Researcher: An aspartate on a helix of our target, the acyl carrier protein from Pseudomonadota, sits in a cluster of hydrogen bonds from an antibody Fv.

The target sequence is: MMTVSNEAIAQAIAARFNIEESRIVPDASLEDLGFDSLSQVDLAQLLRKKLGVQISDAQLSEVATVGDVLALANGKA

The starting Fv is: VH: QVQLQQSGPELEKPGASVKISCKASGYTFTRYYMNWVKQSHGKSLEWIGLIIAKNGDTSYNQKFRGKATLTVDKSSSTAYMDLLSLTSEDSAVYFCARSSKYPRLLDYWGSGTPVTVSS VL: DIELTQSPAIMSASPGEKVTMTCSASSSVKLLHWYQQKSGTSPKRWIYDPSWRFSGVPGRFSGSGSGNSYSLTISSVEAEDDATYYCQQLRDNIITFGSGTKVEIK

A model of the two together, with the target as the first chain:
Amino acid sequence: MMTVSNEAIAQAIAARFNIEESRIVPDASLEDLGFDSLSQVDLAQLLRKKLGVQISDAQLSEVATVGDVLALANGKA
Amino acid sequence: QVQLQQSGPELEKPGASVKISCKASGYTFTRYYMNWVKQSHGKSLEWIGLIIAKNGDTSYNQKFRGKATLTVDKSSSTAYMDLLSLTSEDSAVYFCARSSKYPRLLDYWGSGTPVTVSS
Amino acid sequence: DIELTQSPAIMSASPGEKVTMTCSASSSVKLLHWYQQKSGTSPKRWIYDPSWRFSGVPGRFSGSGSGNSYSLTISSVEAEDDATYYCQQLRDNIITFGSGTKVEIK
């Protein structure tokens, strides 16, 4: 089984949403990166399809930063 | 720019109570948690607890239950901590620090509020 | 509760020296972050679990570790690295800080 690095997760987000990789840092606000309710659904799909991470609707509603995404994606939440 | 502006130094007598404020700006207050941290003598850091800005729910370090009470005022984007029944052991610098739910990273810190409890 | 023990408590180094400090947990932790605190200032986010440097953190800083054993290394210390470094863990919604390592640059 492969553990996905924080950097690989950030690279996947950057590529999927066309955001400069340097902006995808743990303390970055998803709101400031331009995420809204629709793009957060796309984010959940990315996590499921690319990384095999199951995220509940309750968990998704509480994501505010890239750090939240990293913690959820690595099963460290 | 995220900023956490804390209220100024406090000098109190044993048995008194004090209320410390932490005014947040530069971000959506209700999307984050506010943590409070005690630092004694510029050394050890102790997590006191947090409050969920969205709904006011709190979680306390068991050591500080009955000592600290956390509240928020969403309309002013301000978090508060009340310290009760002060003793000399409560003399410290108290920080507010922002976090999000899952990593619990304290990404931005206030300047700190010194509290001195004298005889 | 998980105890985080940092070693050494205090160390001295000359500019250019390699410095390594450790953060040992009493049991395995899920996340471990690092903070830098300069005298008279607030702690500042430094390393996101276990090795990701925040913006503005010099490349000479590297974090590593997993489970109950973590370290922070400064490959070639500079005068501005004079500070206390704290680790922080999260497990079961409880935040615990390490005891701190004070790095004095001579």
């Amino acid at each position: 089984m492969m553990t996905v690095s924080n950097e690989a997760i950030a690279q996947a987000i950057a590529a999927r949403f066309n955001i400069e990789e340097s902006r995808i840092v743990p303390d970055a606000s998803l709101e400031d990166l331009g995420f809204d309710s629709l793009s957060q659904v796309d984010l959940a799909q990315l996590l499921r399809k690319k990384l095999g991470v199951q995220i509940s609707d309750a968990q998704l509603s509480e994501v505010a930063t890239v750090g939240d995404v990293l913690a959820l994606a690595n099963g460290k939440a | 720019q995220v900023q956490l502006q804390q209220s100024g130094p406090e000098l109190e007598k044993p048995g008194a109570s004090v209320k410390i404020s932490c005014k947040a700006s530069g971000y959506t207050f209700t999307r984050y948690y506010m943590n409070w941290v005690k630092q004694s003598h510029g050394k050890s850091l102790e997590w006191i607890g947090l409050i969920i800005a969205k709904n006011g729910d709190t979680s306390y370090n068991q050591k500080f239950r009955g000592k600290a009470t956390l509240t928020v005022d969403k309309s002013s984007s301000t978090a508060y901590m009340d310290l009760l029944s002060l003793t000399s052991e409560d003399s410290a610098v108290y920080f507010c620090a922002r976090s999000s739910k899952y990593p619990r990273l304290l990404d931005y810190w206030g300047s700190g509020t010194p509290v001195t409890v004298s005889s | 509760d998980i105890e985080l023990t940092q070693s050494p408590a205090i160390m001295s180094a000359s500019p250019g020296e390699k410095v390594t400090m450790t953060c040992s947990a009493s049991s395995s932790v899920k996340l471990l972050h690092w903070y830098q605190q300069k005298s008279g200032t607030s702690p500042k986010r430094w390393i996101y679990d276990p090795s990701w440097r925040f913006s503005g953190v010099p490349g000479r800083f590297s974090g590593s570790g997993s489970g109950n054993s973590y370290s922070l290394t400064i490959s070639s210390v500079e005068a501005e690295d004079d500070a206390t470094y704290y680790c922080q863990q999260l497990r079961d919604n409880i935040i615990t800080f390490g005891s701190g390592t004070k790095v004095e640059i001579k």

Modeller: That is Asp68, held by the CDR-H3 loop. Numbering is sequential along each chain; HC and LC mark the binder's heavy and light chains, and unmarked residues are the target's. Every structure and change in binding here comes from a model's prediction of the interface, not from measurement.

Researcher: Does lysine in place of HC Tyr102 compromise binding relative to the starting design?

Modeller: Yes, predicted binding falls sharply. This CDR-H3 tyrosine lies against Gln59, Glu62, Asp68, Leu72 and Ala77, and its backbone hydrogen-bonds to Asp68. The mutant cannot be placed reliably, perhaps because a slim, charged chain cannot cover the surface that the ring does.

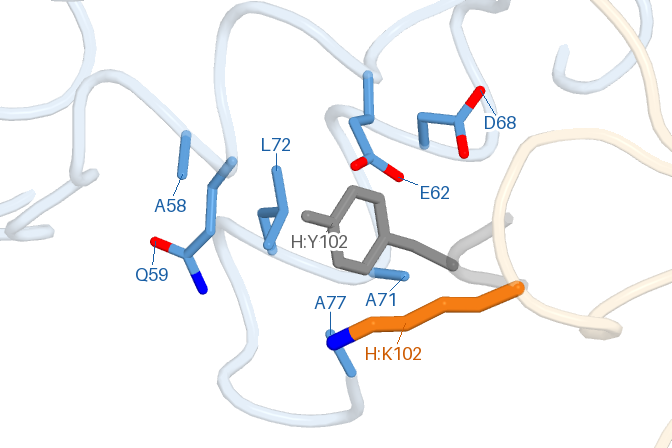
Lysine (orange) in place of HC Tyr102 (gray), overlaid on the earlier pose, with target residues including Glu62, Asp68 and Leu72 in blue. The close-ups each come from a single predicted structure, whose polar contacts are dashed; the description keeps to bonds found in a majority of the models.

Researcher: Does threonine in place of LC Tyr48 improve binding to the target?

Modeller: No, it makes modelled binding far worse. This framework tyrosine rests on Pro26, Gly67 and Leu70 and hydrogen-bonds to the Gly67 backbone. No dependable arrangement emerges with threonine, which is probably too short to reach that largely nonpolar patch.

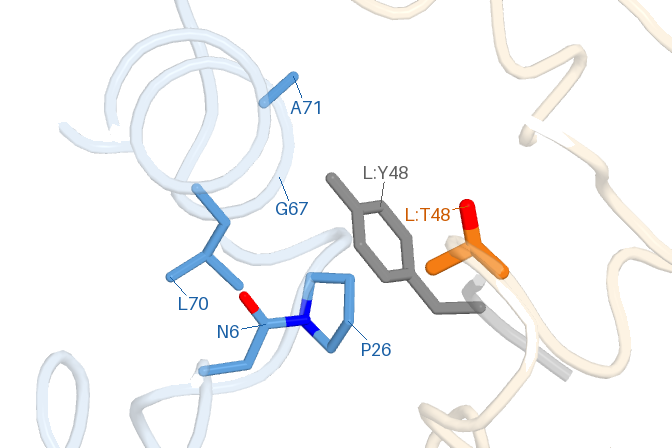
Threonine in place of LC Tyr48, with Pro26, Gly67 and Leu70.

Researcher: Is histidine in place of HC Thr28 likely to be harmful to binding?

Modeller: Yes, it is predicted to be very harmful. Both residues hydrogen-bond to Glu31 from CDR-H1, so the contacts do not explain the loss.

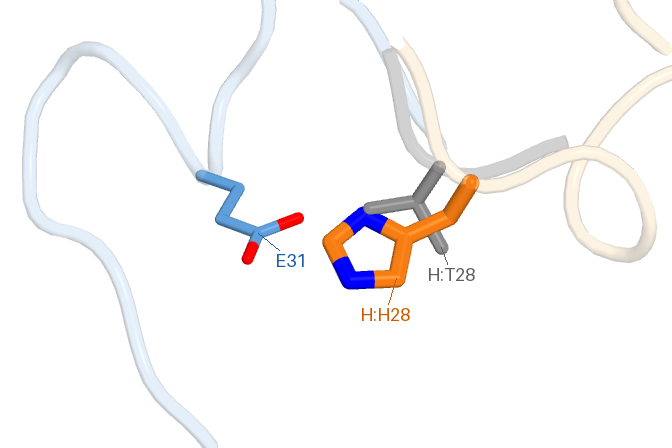
Histidine in place of HC Thr28, with Glu31.

Researcher: Explain whether the mutant with lysine in place of LC Tyr48 gains or loses affinity.

Modeller: It loses a great deal of predicted affinity, and its position on the target becomes uncertain. Lysine has length, but it would probably bring a charge against Pro26 and Leu70, where tyrosine offers a flat ring. The starting design remains the running best.

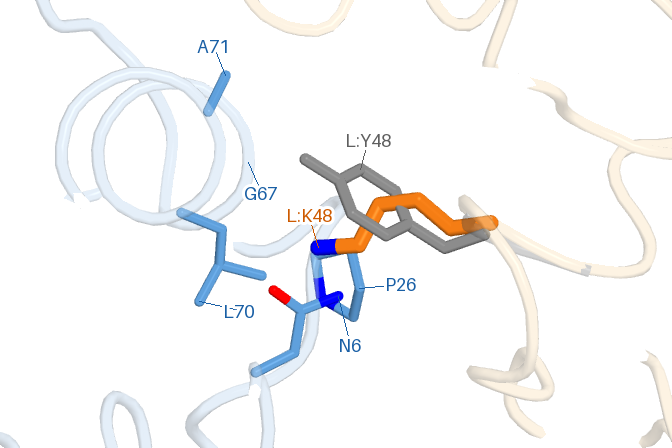
Lysine in place of LC Tyr48, overlaid on the earlier pose, with Pro26, Gly67 and Leu70.

Researcher: Does asparagine in place of HC Pro103 compromise binding relative to the running best?

Modeller: No, it's a predicted improvement, and the edit is carried forward. The CDR-H3 proline touches Gly67, Asp68 and Ala71 but cannot donate a hydrogen bond. Asparagine keeps the Gly67 contact, bonds to Thr65 and Asp68 through its side chain, and adds a backbone bond to Asp68. Nearby, HC Tyr102 gains a bond to the Gln59 backbone, while HC Lys101 loses its backbone bond to Asp68. Better pairing with the aspartate plausibly underlies the gain.

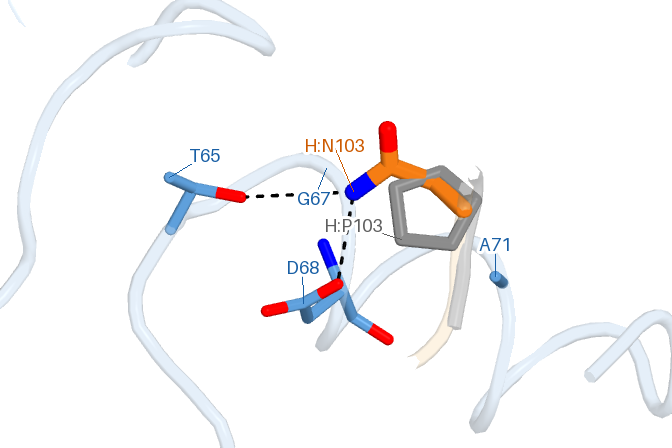
Asparagine in place of HC Pro103, with Thr65, Gly67, Asp68 and Ala71.

Researcher: On this new background, does lysine in place of LC Tyr48 improve binding?

Modeller: No, computed binding is again far worse, with no trustworthy placement. The altered CDR-H3 apparently cannot make up for losing the ring over Pro26, Gly67 and Leu70.

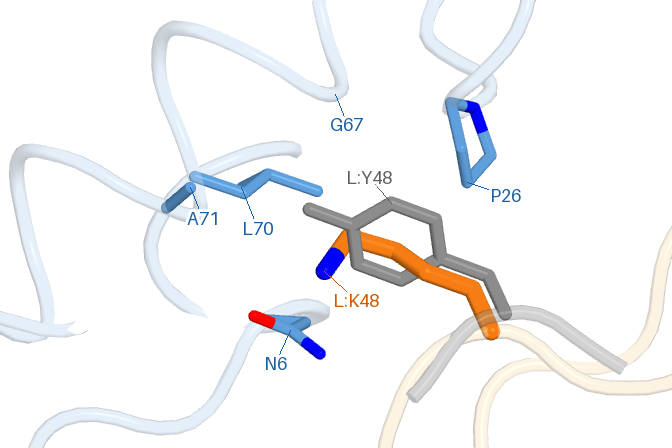
Lysine in place of LC Tyr48, with Pro26, Gly67 and Leu70.

Researcher: Is tryptophan in place of LC Tyr48 likely to be harmful?

Modeller: No, it is predicted to be beneficial, and this mutant becomes the running best. Tryptophan covers Pro26, Gly67 and Leu70 without tyrosine's hydrogen bond. The bonds from HC Tyr102 to Gln59 and LC Asp49 to Asn6 also go, as does the contact of LC Phe54 with Pro26. Taken with threonine and lysine, this suggests that a broad aromatic face matters more here than a hydroxyl.

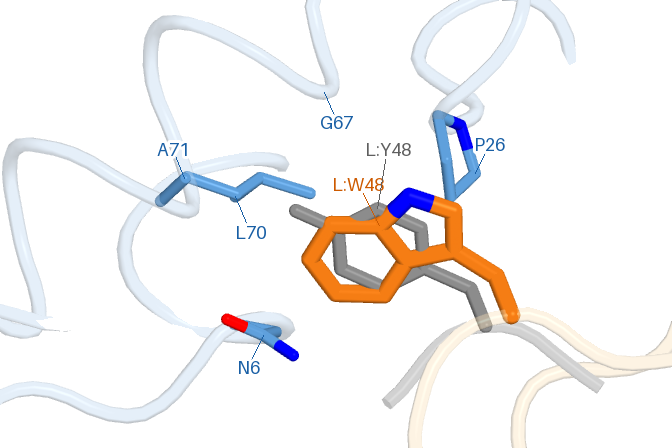
Tryptophan in place of LC Tyr48, with Pro26, Gly67 and Leu70.

Researcher: Explain whether serine in place of HC Asn103 gains or loses affinity compared with the running best.

Modeller: Neither; predicted affinity is about the same, so asparagine stays. Serine gives up the side-chain bond to Asp68 but retains the backbone bond and the Gly67 contact, suggesting that the side-chain amide is dispensable.

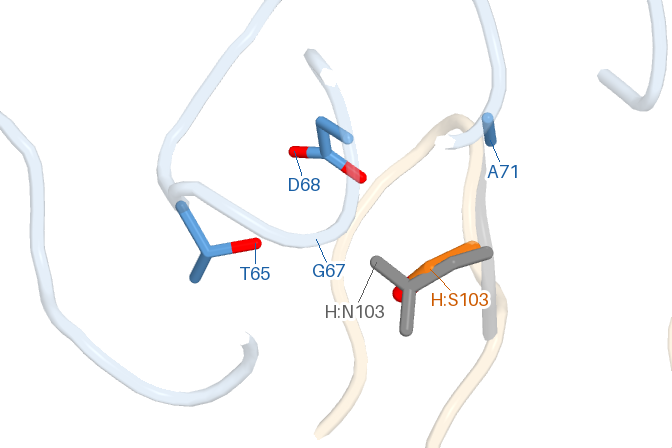
Serine in place of HC Asn103, with Thr65, Gly67 and Asp68.

Researcher: Does threonine in place of HC Asn103 compromise binding?

Modeller: No, it roughly matches the running best in the prediction and is not adopted. It makes the same contacts as serine, and HC Tyr102 regains its bond to the Gln59 backbone. Asparagine, serine and threonine all offer Asp68 a backbone NH, which may be their shared advantage over proline.

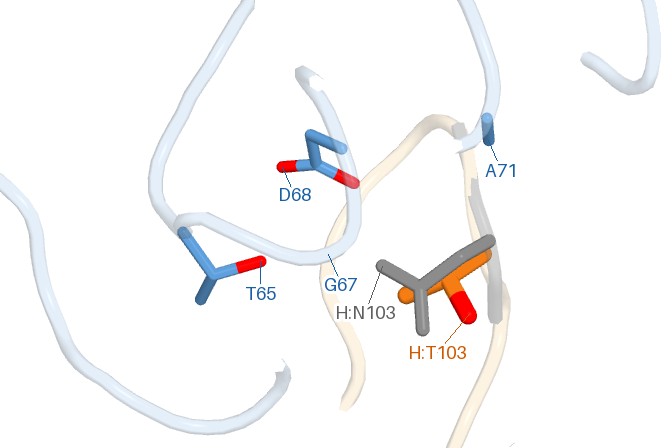
Threonine in place of HC Asn103, with Thr65, Gly67 and Asp68.

Researcher: Does glutamine in place of HC Arg31 improve binding to the target?

Modeller: No, it makes predicted binding worse. The CDR-H1 arginine hydrogen-bonds to the Val63 backbone, whereas glutamine only grazes Glu31 and Ala64. The shorter chain seems unable to reach that backbone, and losing a positive charge near an acidic surface may add to the cost.

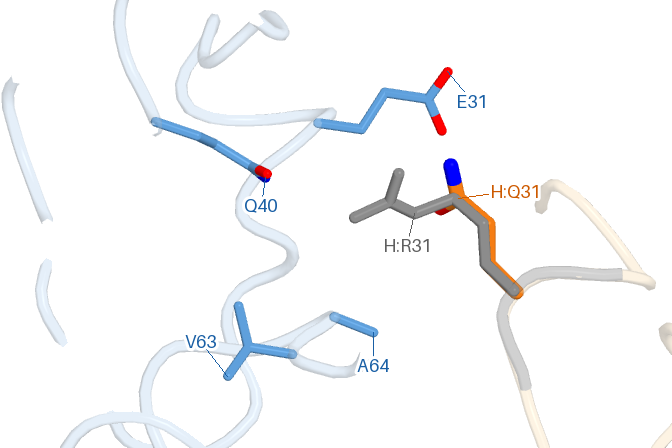
Glutamine in place of HC Arg31, with Glu31, Val63 and Ala64.

Researcher: Is arginine in place of HC Tyr102 likely to be harmful to binding?

Modeller: Yes, the expected harm is large. Arginine forms a salt bridge with Glu62 and holds on to Asp68 and Leu72, but drops the ring's contacts with Gln59, Val63 and Ala77. HC Ser100 also loses its bond to Thr65. As with lysine, a complementary charge appears to be a poor substitute for aromatic coverage.

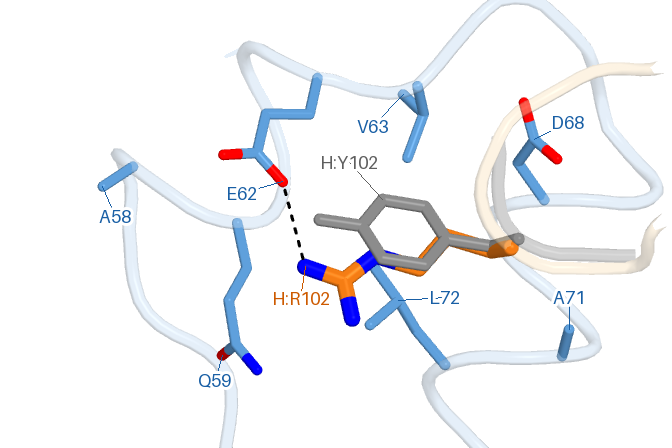
Arginine in place of HC Tyr102, with Gln59, Glu62, Asp68 and Leu72.

Researcher: Explain whether the mutant with asparagine in place of HC Ser100 gains or loses affinity.

Modeller: It loses modelled affinity heavily. The serine hydroxyl in CDR-H3 bonds to Thr65 and Asp68, and with asparagine the complex has no reliable geometry. Asparagine can also form hydrogen bonds, so the likelier problem is its extra bulk in a tight space.

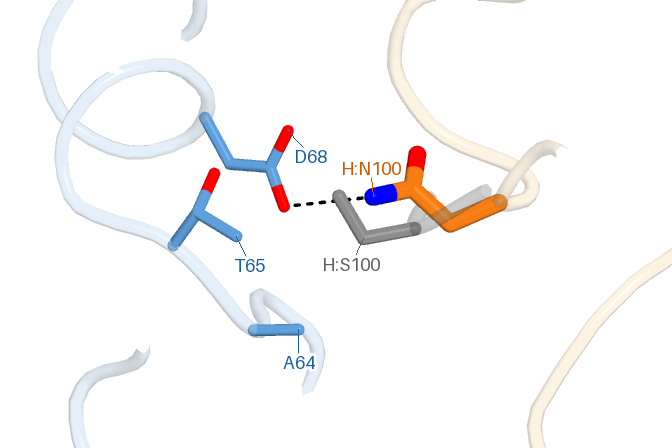
Asparagine in place of HC Ser100, with Ala64, Thr65 and Asp68.

Researcher: Does leucine in place of LC Phe54 compromise binding relative to the running best?

Modeller: No, it's a computed improvement, and the edit is kept. In the running best, this CDR-L2 phenylalanine touches only Asp27. Leucine meets both Asp27 and Pro26, restoring a contact lost when LC Trp48 came in. Its smaller, branched side chain may fit better alongside that larger ring.

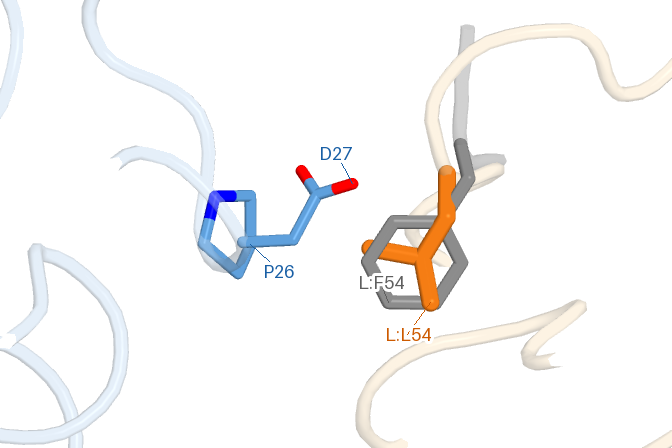
Leucine in place of LC Phe54, with Pro26 and Asp27.

Researcher: Does proline in place of HC Ala53 improve binding?

Modeller: No, it's predicted to be roughly neutral, and alanine stays. Neither residue makes lasting contact with the target from CDR-H2, so the stiffer backbone seems to matter little.

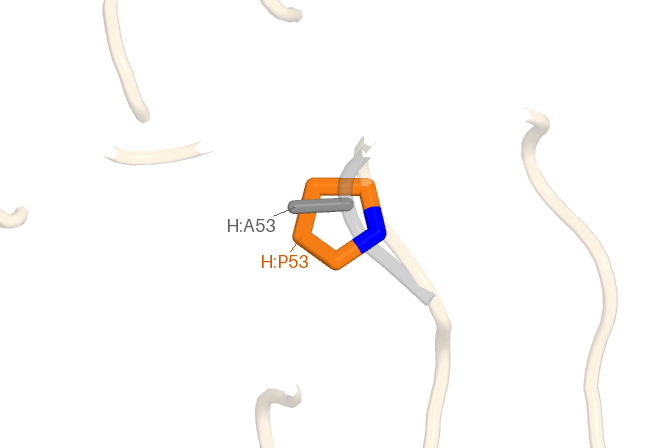
Proline in place of HC Ala53, with no target residue near enough to show.

Researcher: Is isoleucine in place of LC Leu31 likely to be harmful?

Modeller: No, it is expected to be about neutral, and leucine remains. Both lean against Lys76 from CDR-L1, a contact that appears indifferent to where the side chain branches.

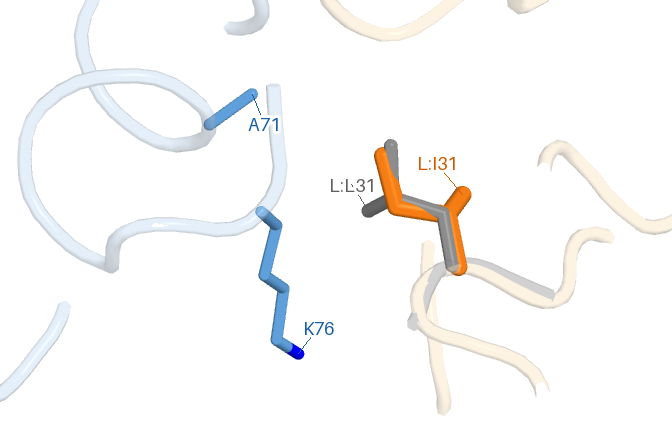
Isoleucine in place of LC Leu31, with Ala71 and Lys76.

Researcher: Which design comes out best overall?

Modeller: The one with asparagine in place of HC Pro103, tryptophan in place of LC Tyr48 and leucine in place of LC Phe54. It is predicted to bind far better than the start, and its interface is modelled with confidence.

Its sequence is: VH: QVQLQQSGPELEKPGASVKISCKASGYTFTRYYMNWVKQSHGKSLEWIGLIIAKNGDTSYNQKFRGKATLTVDKSSSTAYMDLLSLTSEDSAVYFCARSSKYNRLLDYWGSGTPVTVSS VL: DIELTQSPAIMSASPGEKVTMTCSASSSVKLLHWYQQKSGTSPKRWIWDPSWRLSGVPGRFSGSGSGNSYSLTISSVEAEDDATYYCQQLRDNIITFGSGTKVEIK

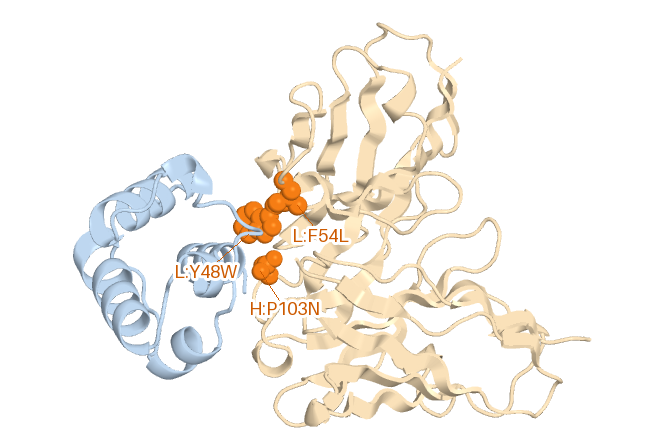
The whole final complex, with the target pale blue, the binder pale orange and side chains that differ from the start as orange spheres.

Researcher: What does this target want from a binder?

Modeller: The predictions favor hydrogen-bond donors around Thr65 and Asp68, flanked by aromatic rings. That means a compact serine at HC 100 and a free backbone NH at HC 103, where asparagine, serine and threonine do about equally well. HC Tyr102 covers the surface around Glu62 and Leu72. Over Pro26, Gly67 and Leu70, tryptophan is preferred to tyrosine at LC 48, and with it, leucine to phenylalanine at LC 54.

At the edges, they favor keeping HC Thr28 by Glu31 and the long HC Arg31 by Val63. The salt bridges from LC Arg45 to Asp27 and LC Asp49 to Lys76 persist, as does LC Trp52 against Pro26 and Leu70, though no mutant tests them. The edits to avoid are those that trade the rings at HC 102 or LC 48 for charged chains, shrink LC 48, enlarge HC 100, shorten HC 31 or put histidine at HC 28. Even on this acidic target, added positive charge is not predicted to repay lost packing.